Q: A phenylalanine juts from a helix on our target, the signal transduction histidine-protein kinase BarA. How does the 65-residue minibinder meet it?

The target sequence is: MTKKRILIIDDDPRNIFALTATLRAKSFECISCLSAEEALKKLESEDVFDAILIDMMMPEMDGYEAIPLIKKIPARKDVLLIAVTAQAMVGDKEKCLAAGADDYISKPIDVDKMLAALDTI

The starting binder is: QLSEEEQRKYLLQIFKNLYKILKDGKASKKFLKKFEKLLDKYEKDGDFDEFYDFVEKFFEKYYDQ

Predicted complex (target, then binder):
């Protein structure tokens, strides 16, 4: 079986590194983008992605703007999309889901919860 | 936005979980001892680059990019 491929969208290279290292240790393949705009271009390609991890707080285009645009790409509407948010206040989950996220994870990330969400693919 | 202190705590939590995963996997006891030492150092001084370089060498050796 081929490795499942995860797209990581986060403007901080340290976040990308930490998540990539963790997911690679669990036999995932990782591709990363430093912005929502870069991610949208890559998601229009023929590349296979089994899931998307997207940080909600990014400069220029944030996750709340990006997620609906990602879901409008026909090949990506059914790809598991997990929002990563620093704000776990009342209403933040509902806002992520309303934007089109399939699940959400608050920071600091519970790695076991992240891996469990990815296990559904 | 996270403060630098909050960002450090966030990354530390991920790296502590990475340590557990690597302990159950391919990593040697020698590597794990140094991982733990450098993670403690990162917690104290915030020098991400040294920790990054150490972990990247492990993945280049065992997981290929």
């Amino acid at each position: 079986m081929t490795k499942k491929r995860i797209l990581i969208i986060d403007d901080d290279p340290r976040n990308i590194f930490a998540l990539t290292a963790t997911l690679r240790a669990k036999s995932f393949e990782c591709i990363s983008c430093l912005s929502a705009e870069e991610a949208l271009k890559k998601l229009e390609s023929e590349d296979v992605f089994d899931a998307i991890l997207i940080d909600m707080m990014m400069p220029e285009m944030d996750g709340y703007e990006a997620i609906p645009l990602i879901k409008k790409i026909p090949a990506r509407k059914d790809v598991l999309l997990i929002a990563v948010t620093a704000q776990a206040m009342v209403g933040d989950k509902e806002k992520c889901l309303a934007a089109g996220a399939d699940d959400y994870i608050s920071k600091p990330i519970d790695v076991d919860k992240m891996l469990a969400a990815l296990d559904t693919i | 936005q996270l403060s630098e202190e909050e960002q450090r705590k966030y990354l530390l939590q991920i790296f502590k979980n990475l340590y557990k995963i690597l302990k159950d996997g391919k990593a040697s006891k020698k590597f794990l001892k140094k991982f733990e030492k450098l993670l403690d150092k990162y917690e104290k001084d915030g020098d991400f680059d040294e920790f990054y370089d150490f972990v990247e060498k492990f993945f280049e050796k065992y997981y290929d990019q």

A: That residue is target F17, and the binder gathers around it with F15 from helix 1 and F48, Y52, V55 and E56 from helix 3. Binder helix 1 also runs along the target helix from R14 to K26 and reaches the neighbouring stretch from K107 to V111. All structures and outcomes here are computed rather than measured, with each effect drawn from a comparison of how the predicted interfaces score.

Q: What does Y10N do, in binder helix 1?

A: It ranks better and becomes the incumbent, the design to beat. Tyrosine lay against target N15, K107, P108 and I109. Asparagine keeps K107 and P108 and hydrogen-bonds to the I109 backbone. Binder Q13 also gains a bond to the P108 backbone, and binder I14 reaches I109 and V111. The smaller polar group may let the helix settle against this loop.

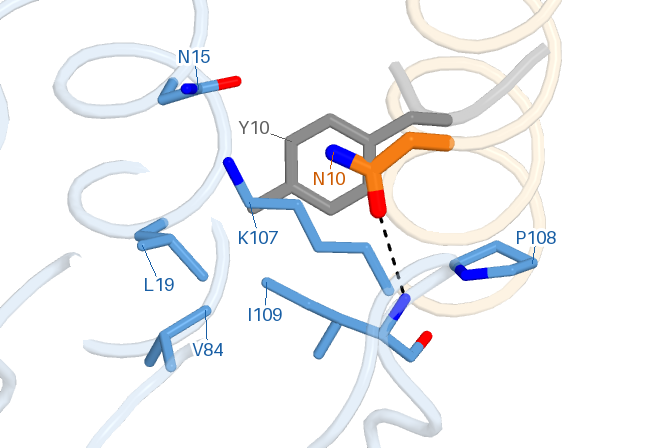
Y10N, with the old side chain gray, the new one orange, and target residues including N15, K107, P108 and I109 blue. These views use one predicted model apiece and draw its polar contacts as dashes; only those that persist from model to model count as bonds in the text.

Q: And N10D/F15W, both in helix 1?

A: That variant comes out far behind. Aspartate retains only target P108 and loses the backbone bond, perhaps because it lacks asparagine's hydrogen-bond donor. Tryptophan adds target A21 to F17 and A18, while binder Q7 trades its bonds to target D12 and N15 for one to R14. Either mutation could be responsible.

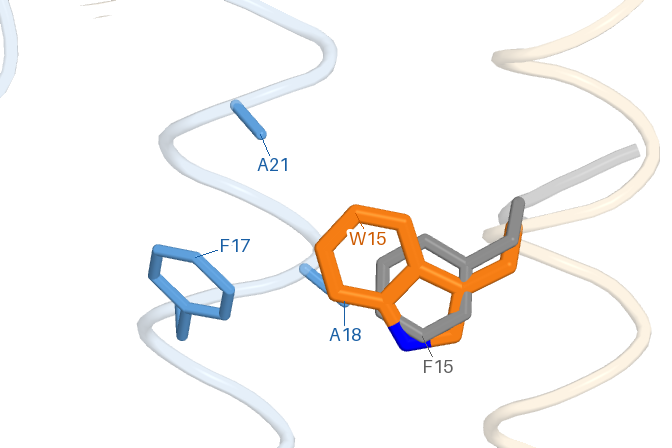
F15W beside target F17, A18 and A21.

Q: What about I21Q, late in helix 1?

A: It is predicted to be harmful. Isoleucine rests against target A25 and K26, whereas glutamine keeps only K26. A new hydrogen bond from binder N17 to target D112 apparently cannot make up for the lost nonpolar contact.

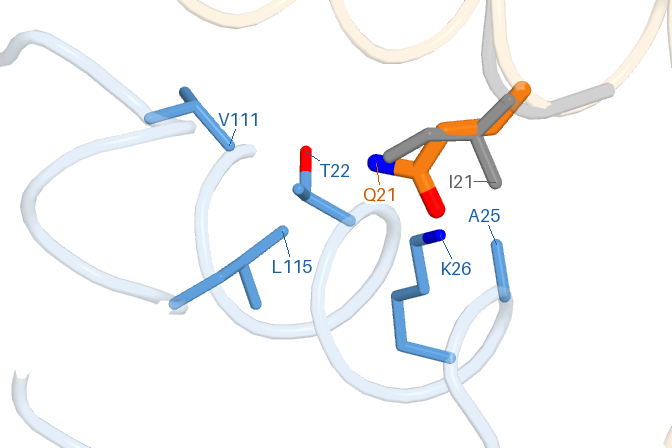
I21Q near target T22, A25 and K26.

Q: How does Q13S/Y52K fare, spanning helices 1 and 3?

A: It is superior by the score, so both mutations join Y10N in the incumbent. Serine gives up glutamine's contacts with target P108 but keeps the bond to the I109 backbone. Lysine lies against target F17 as tyrosine did, presumably through its hydrocarbon stem, and binder I14 gains target L19. Neither mutation can be credited alone.

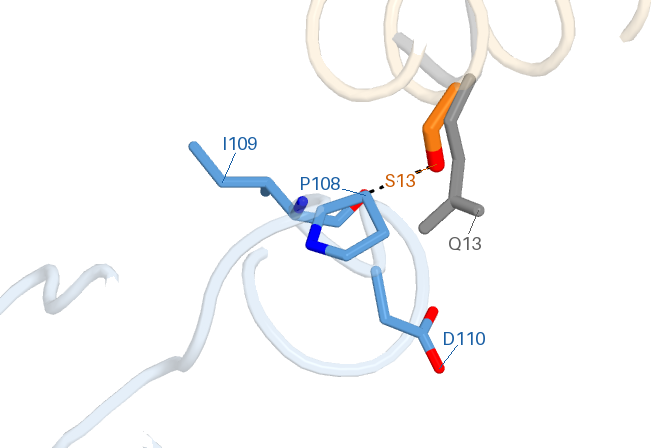
Q13S beside target P108, I109 and D110.

Q: Suppose K52V/Y63G, in helix 3 and the tail beyond it?

A: It ranks worse. Valine still meets target F17, and binder position 63 only grazes target R24 before and after, so the contacts leave this unexplained. Valine's modest helix propensity or glycine's flexibility might contribute.

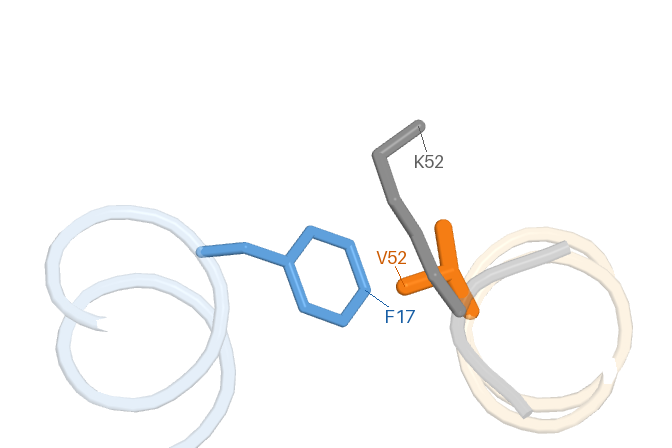
K52V beside target F17.

Q: What happens with N17V/L18T, neighbours in helix 1?

A: The pair is predicted to diminish binding. Valine maintains the contact with target V111 but cannot form asparagine's hydrogen bond to D112. Threonine exchanges leucine's packing against target A21 for a hydrogen bond to T22. Both newcomers branch close to the backbone, which may also suit the helix less well.

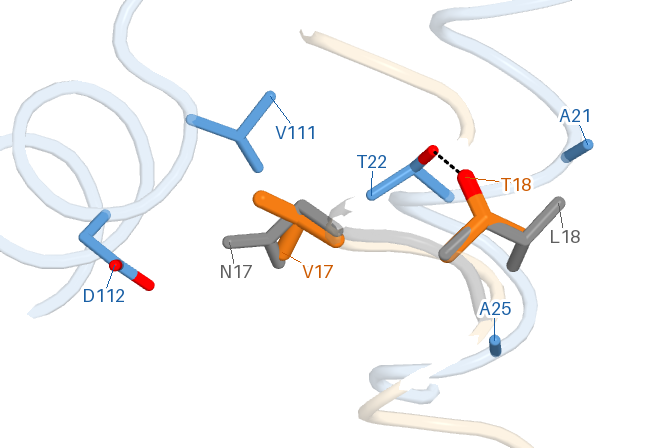
N17V/L18T with target A21, T22, V111 and D112.

Q: And K52I/F59I, within helix 3?

A: It is far inferior by the score. Binder I52 still touches target F17, while I59 holds target A21 and R24 but loses A25, which the phenylalanine ring reached. That modest change hardly explains so large a drop, and the two mutations cannot be separated.

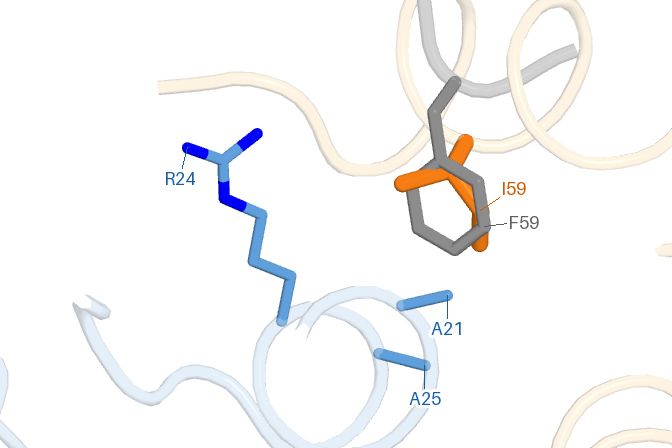
F59I facing target A21, R24 and A25.

Q: What of E4Y/K52L, early in helix 1 and in helix 3?

A: It ranks far worse. Tyrosine abolishes glutamate's salt bridge with target R14 and finds no lasting partner. Leucine stays against target F17, but binder F48 loses its contact with that ring. Both the missing charge pair and the reduced aromatic packing are plausible costs.

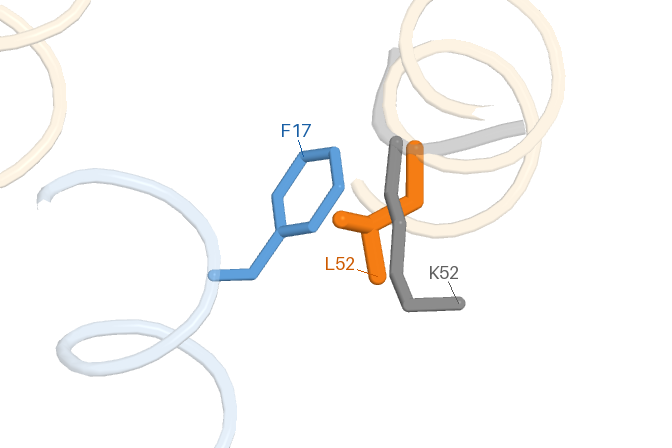
K52L next to target F17.

Q: How about I14T, midway along helix 1?

A: It is predicted to be harmful. Isoleucine spans target A18, L19, I109 and V111, but the smaller, more polar threonine reaches only A18. Binder L2 and N10 also lose target K107, and N10 loses its bond to the I109 backbone. This suggests that filling the hydrophobic patch holds neighbouring contacts in place.

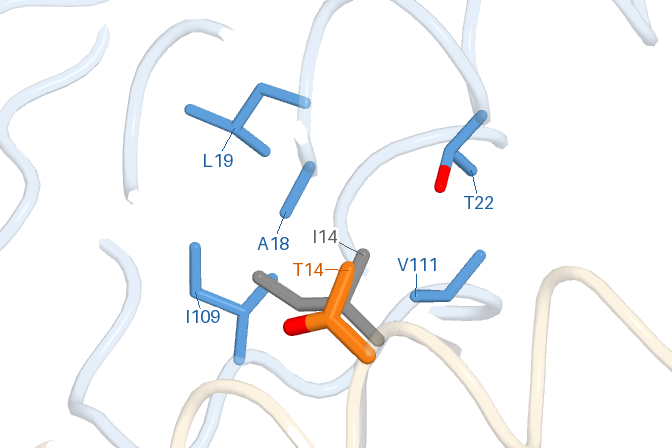
I14T among target A18, L19, I109 and V111.

Q: What does I21W/L22V do toward the end of that helix?

A: It comes out behind. Tryptophan preserves isoleucine's contacts with target A25 and K26 and adds a hydrogen bond to the A25 backbone. Valine loses leucine's faint touch on A25. These contacts offer no clear explanation, though the binder's own packing might suffer.

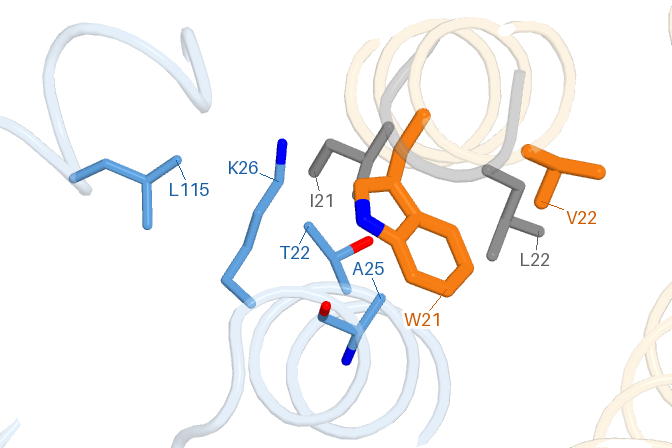
I21W/L22V near target T22, A25, K26 and L115.

Q: And the charge reversal K20D, also in helix 1?

A: It is predicted to be harmless, ranking about level, and is not carried forward. Lysine only brushes target D112, and aspartate has no persistent target contact. The position probably contributes little to the interface.

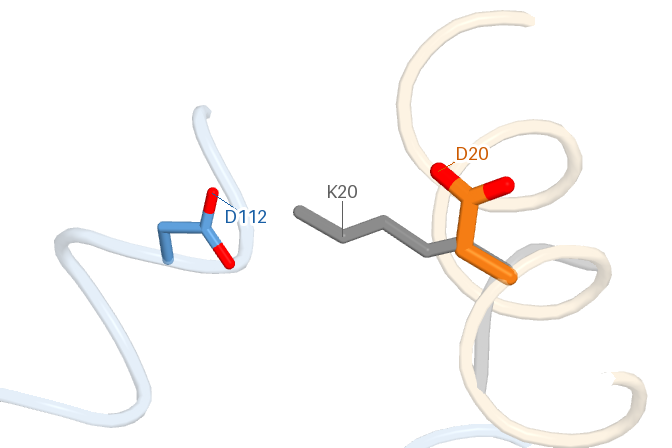
K20D near target D112.

Q: What about F15V/L22W, in the same helix?

A: It is predicted to diminish binding greatly. Phenylalanine lies against target F17 and A18, whereas valine loses F17 and scarcely reaches A18. Binder position 22 remains at the edge of target A25. Losing the aromatic contact is the likelier cause, although this variant does not isolate it.

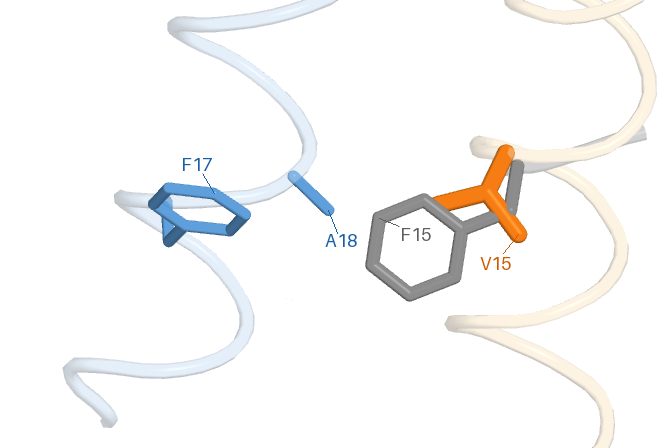
F15V with target F17 and A18.

Q: How does N17S compare, again in helix 1?

A: It ranks about the same, and the incumbent stays. Serine keeps the contact with target V111 without the hydrogen bond to D112. That bond therefore looks dispensable, and its loss alone is unlikely to explain N17V/L18T.

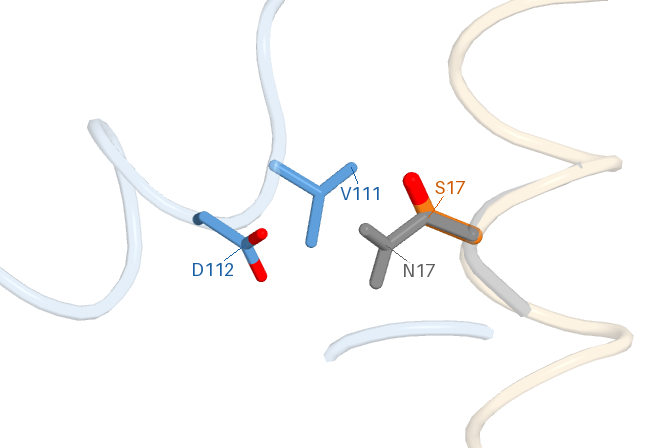
N17S beside target V111 and D112.

Q: What happens with F59V/D64P, in helix 3 and the tail?

A: It is predicted to boost binding and becomes the incumbent. Valine keeps target A21 and R24 but gives up A25. Proline forfeits aspartate's salt bridge with target R24, while its backbone hydrogen-bonds to target K3. Binder Q65 now lies against target R24 and E29 and bonds to the C30 backbone.

Proline's rigidity may steer the tail toward that strand, though the credit belongs to the pair. Since F59I also lost A25, that loss alone seems a poor explanation for K52I/F59I.

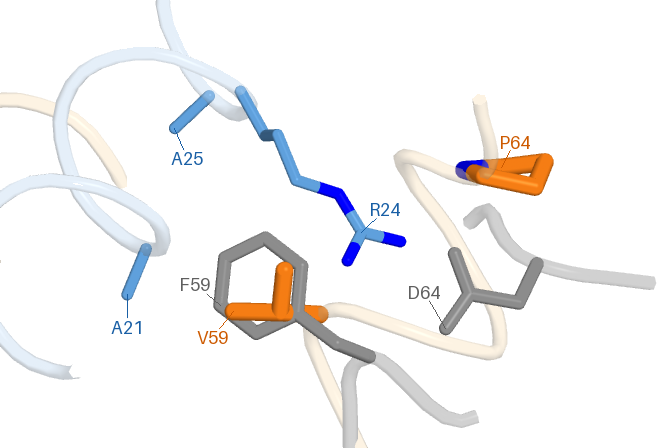
F59V/D64P with target A21, R24 and A25.

Q: And Y63H, in the tail?

A: It is inferior by the score. Like tyrosine in the new incumbent, histidine rests against target R24 and A25 and bonds to R24 through its backbone. The contacts do not account for the difference, but the larger ring may cover that surface better.

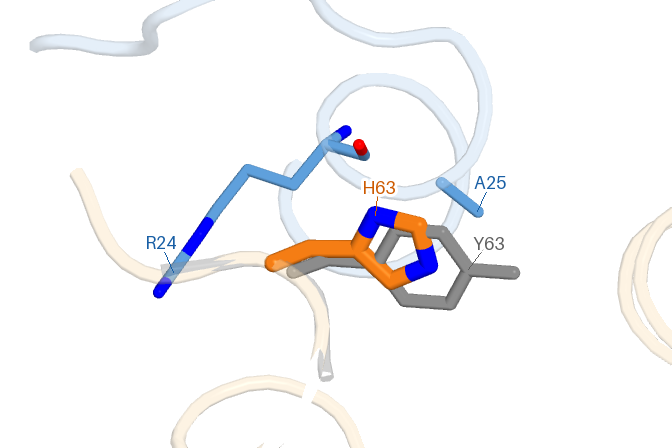
Y63H beside target R24 and A25.

Q: What does N10W do, back in helix 1?

A: It ranks worse. Tryptophan hydrogen-bonds to target N15 and spreads over V84, K107, P108 and I109, but asparagine's bond to the I109 backbone disappears. Binder L2 also loses target K107, and binder I14 loses V111. As with the original tyrosine, a bulky ring may keep the helix from seating closely.

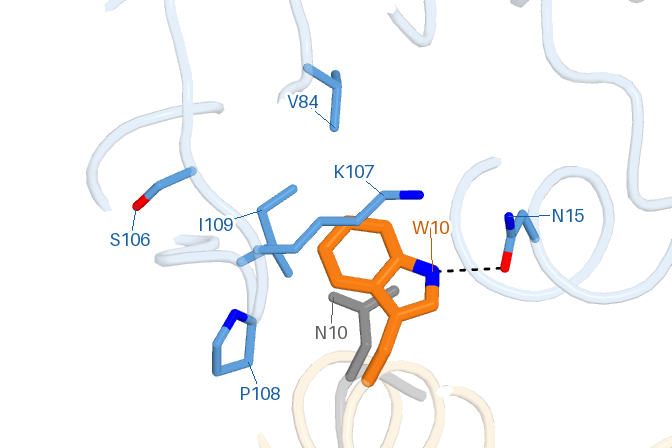
N10W among target N15, V84, K107, P108 and I109.

Q: Which design is best overall?

A: The one carrying Y10N/Q13S/Y52K/F59V/D64P. It comes out far ahead of the start in the prediction, and its interface is modelled with confidence.

Its sequence is: QLSEEEQRKNLLSIFKNLYKILKDGKASKKFLKKFEKLLDKYEKDGDFDEFKDFVEKFVEKYYPQ

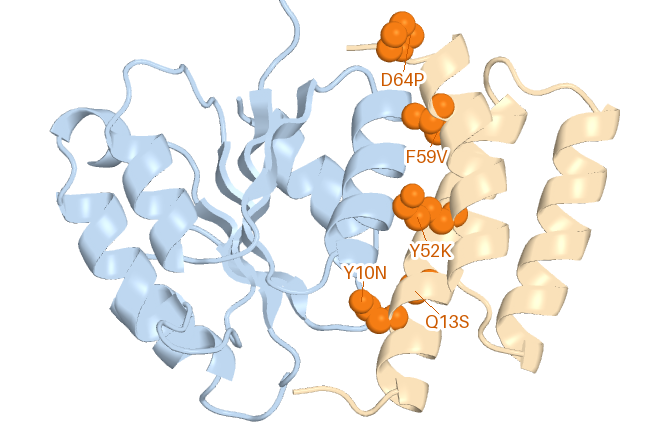
The final complex, with the target pale blue, the binder pale orange and side chains that differ from the start as orange spheres.

Q: So what does this target want from a binder?

A: The predictions favor a hydrophobic centre. Binder I14 fills the patch formed by target A18, L19, I109 and V111, while binder L18 and I21 cover target A21, A25 and K26. Around target F17, the favored design keeps aromatic F15 and F48 alongside K52, V55 and E56.

At the edges, they favor well-placed polar groups: compact N10 and S13 bonding to the target I109 backbone, acidic E4 pairing with target R14, and Q7 bonding to target D12 and N15. At the other end, binder V59, Y63, P64 and Q65 follow the surface from target A21 and R24 to the strand at C30.

They disfavor large rings at binder position 10, polar replacements for I14 or I21, and histidine at 63. Shrinking F15, replacing E4 or L18, and putting valine, isoleucine or leucine at 52 also look unfavorable, though each occurs only alongside another mutation.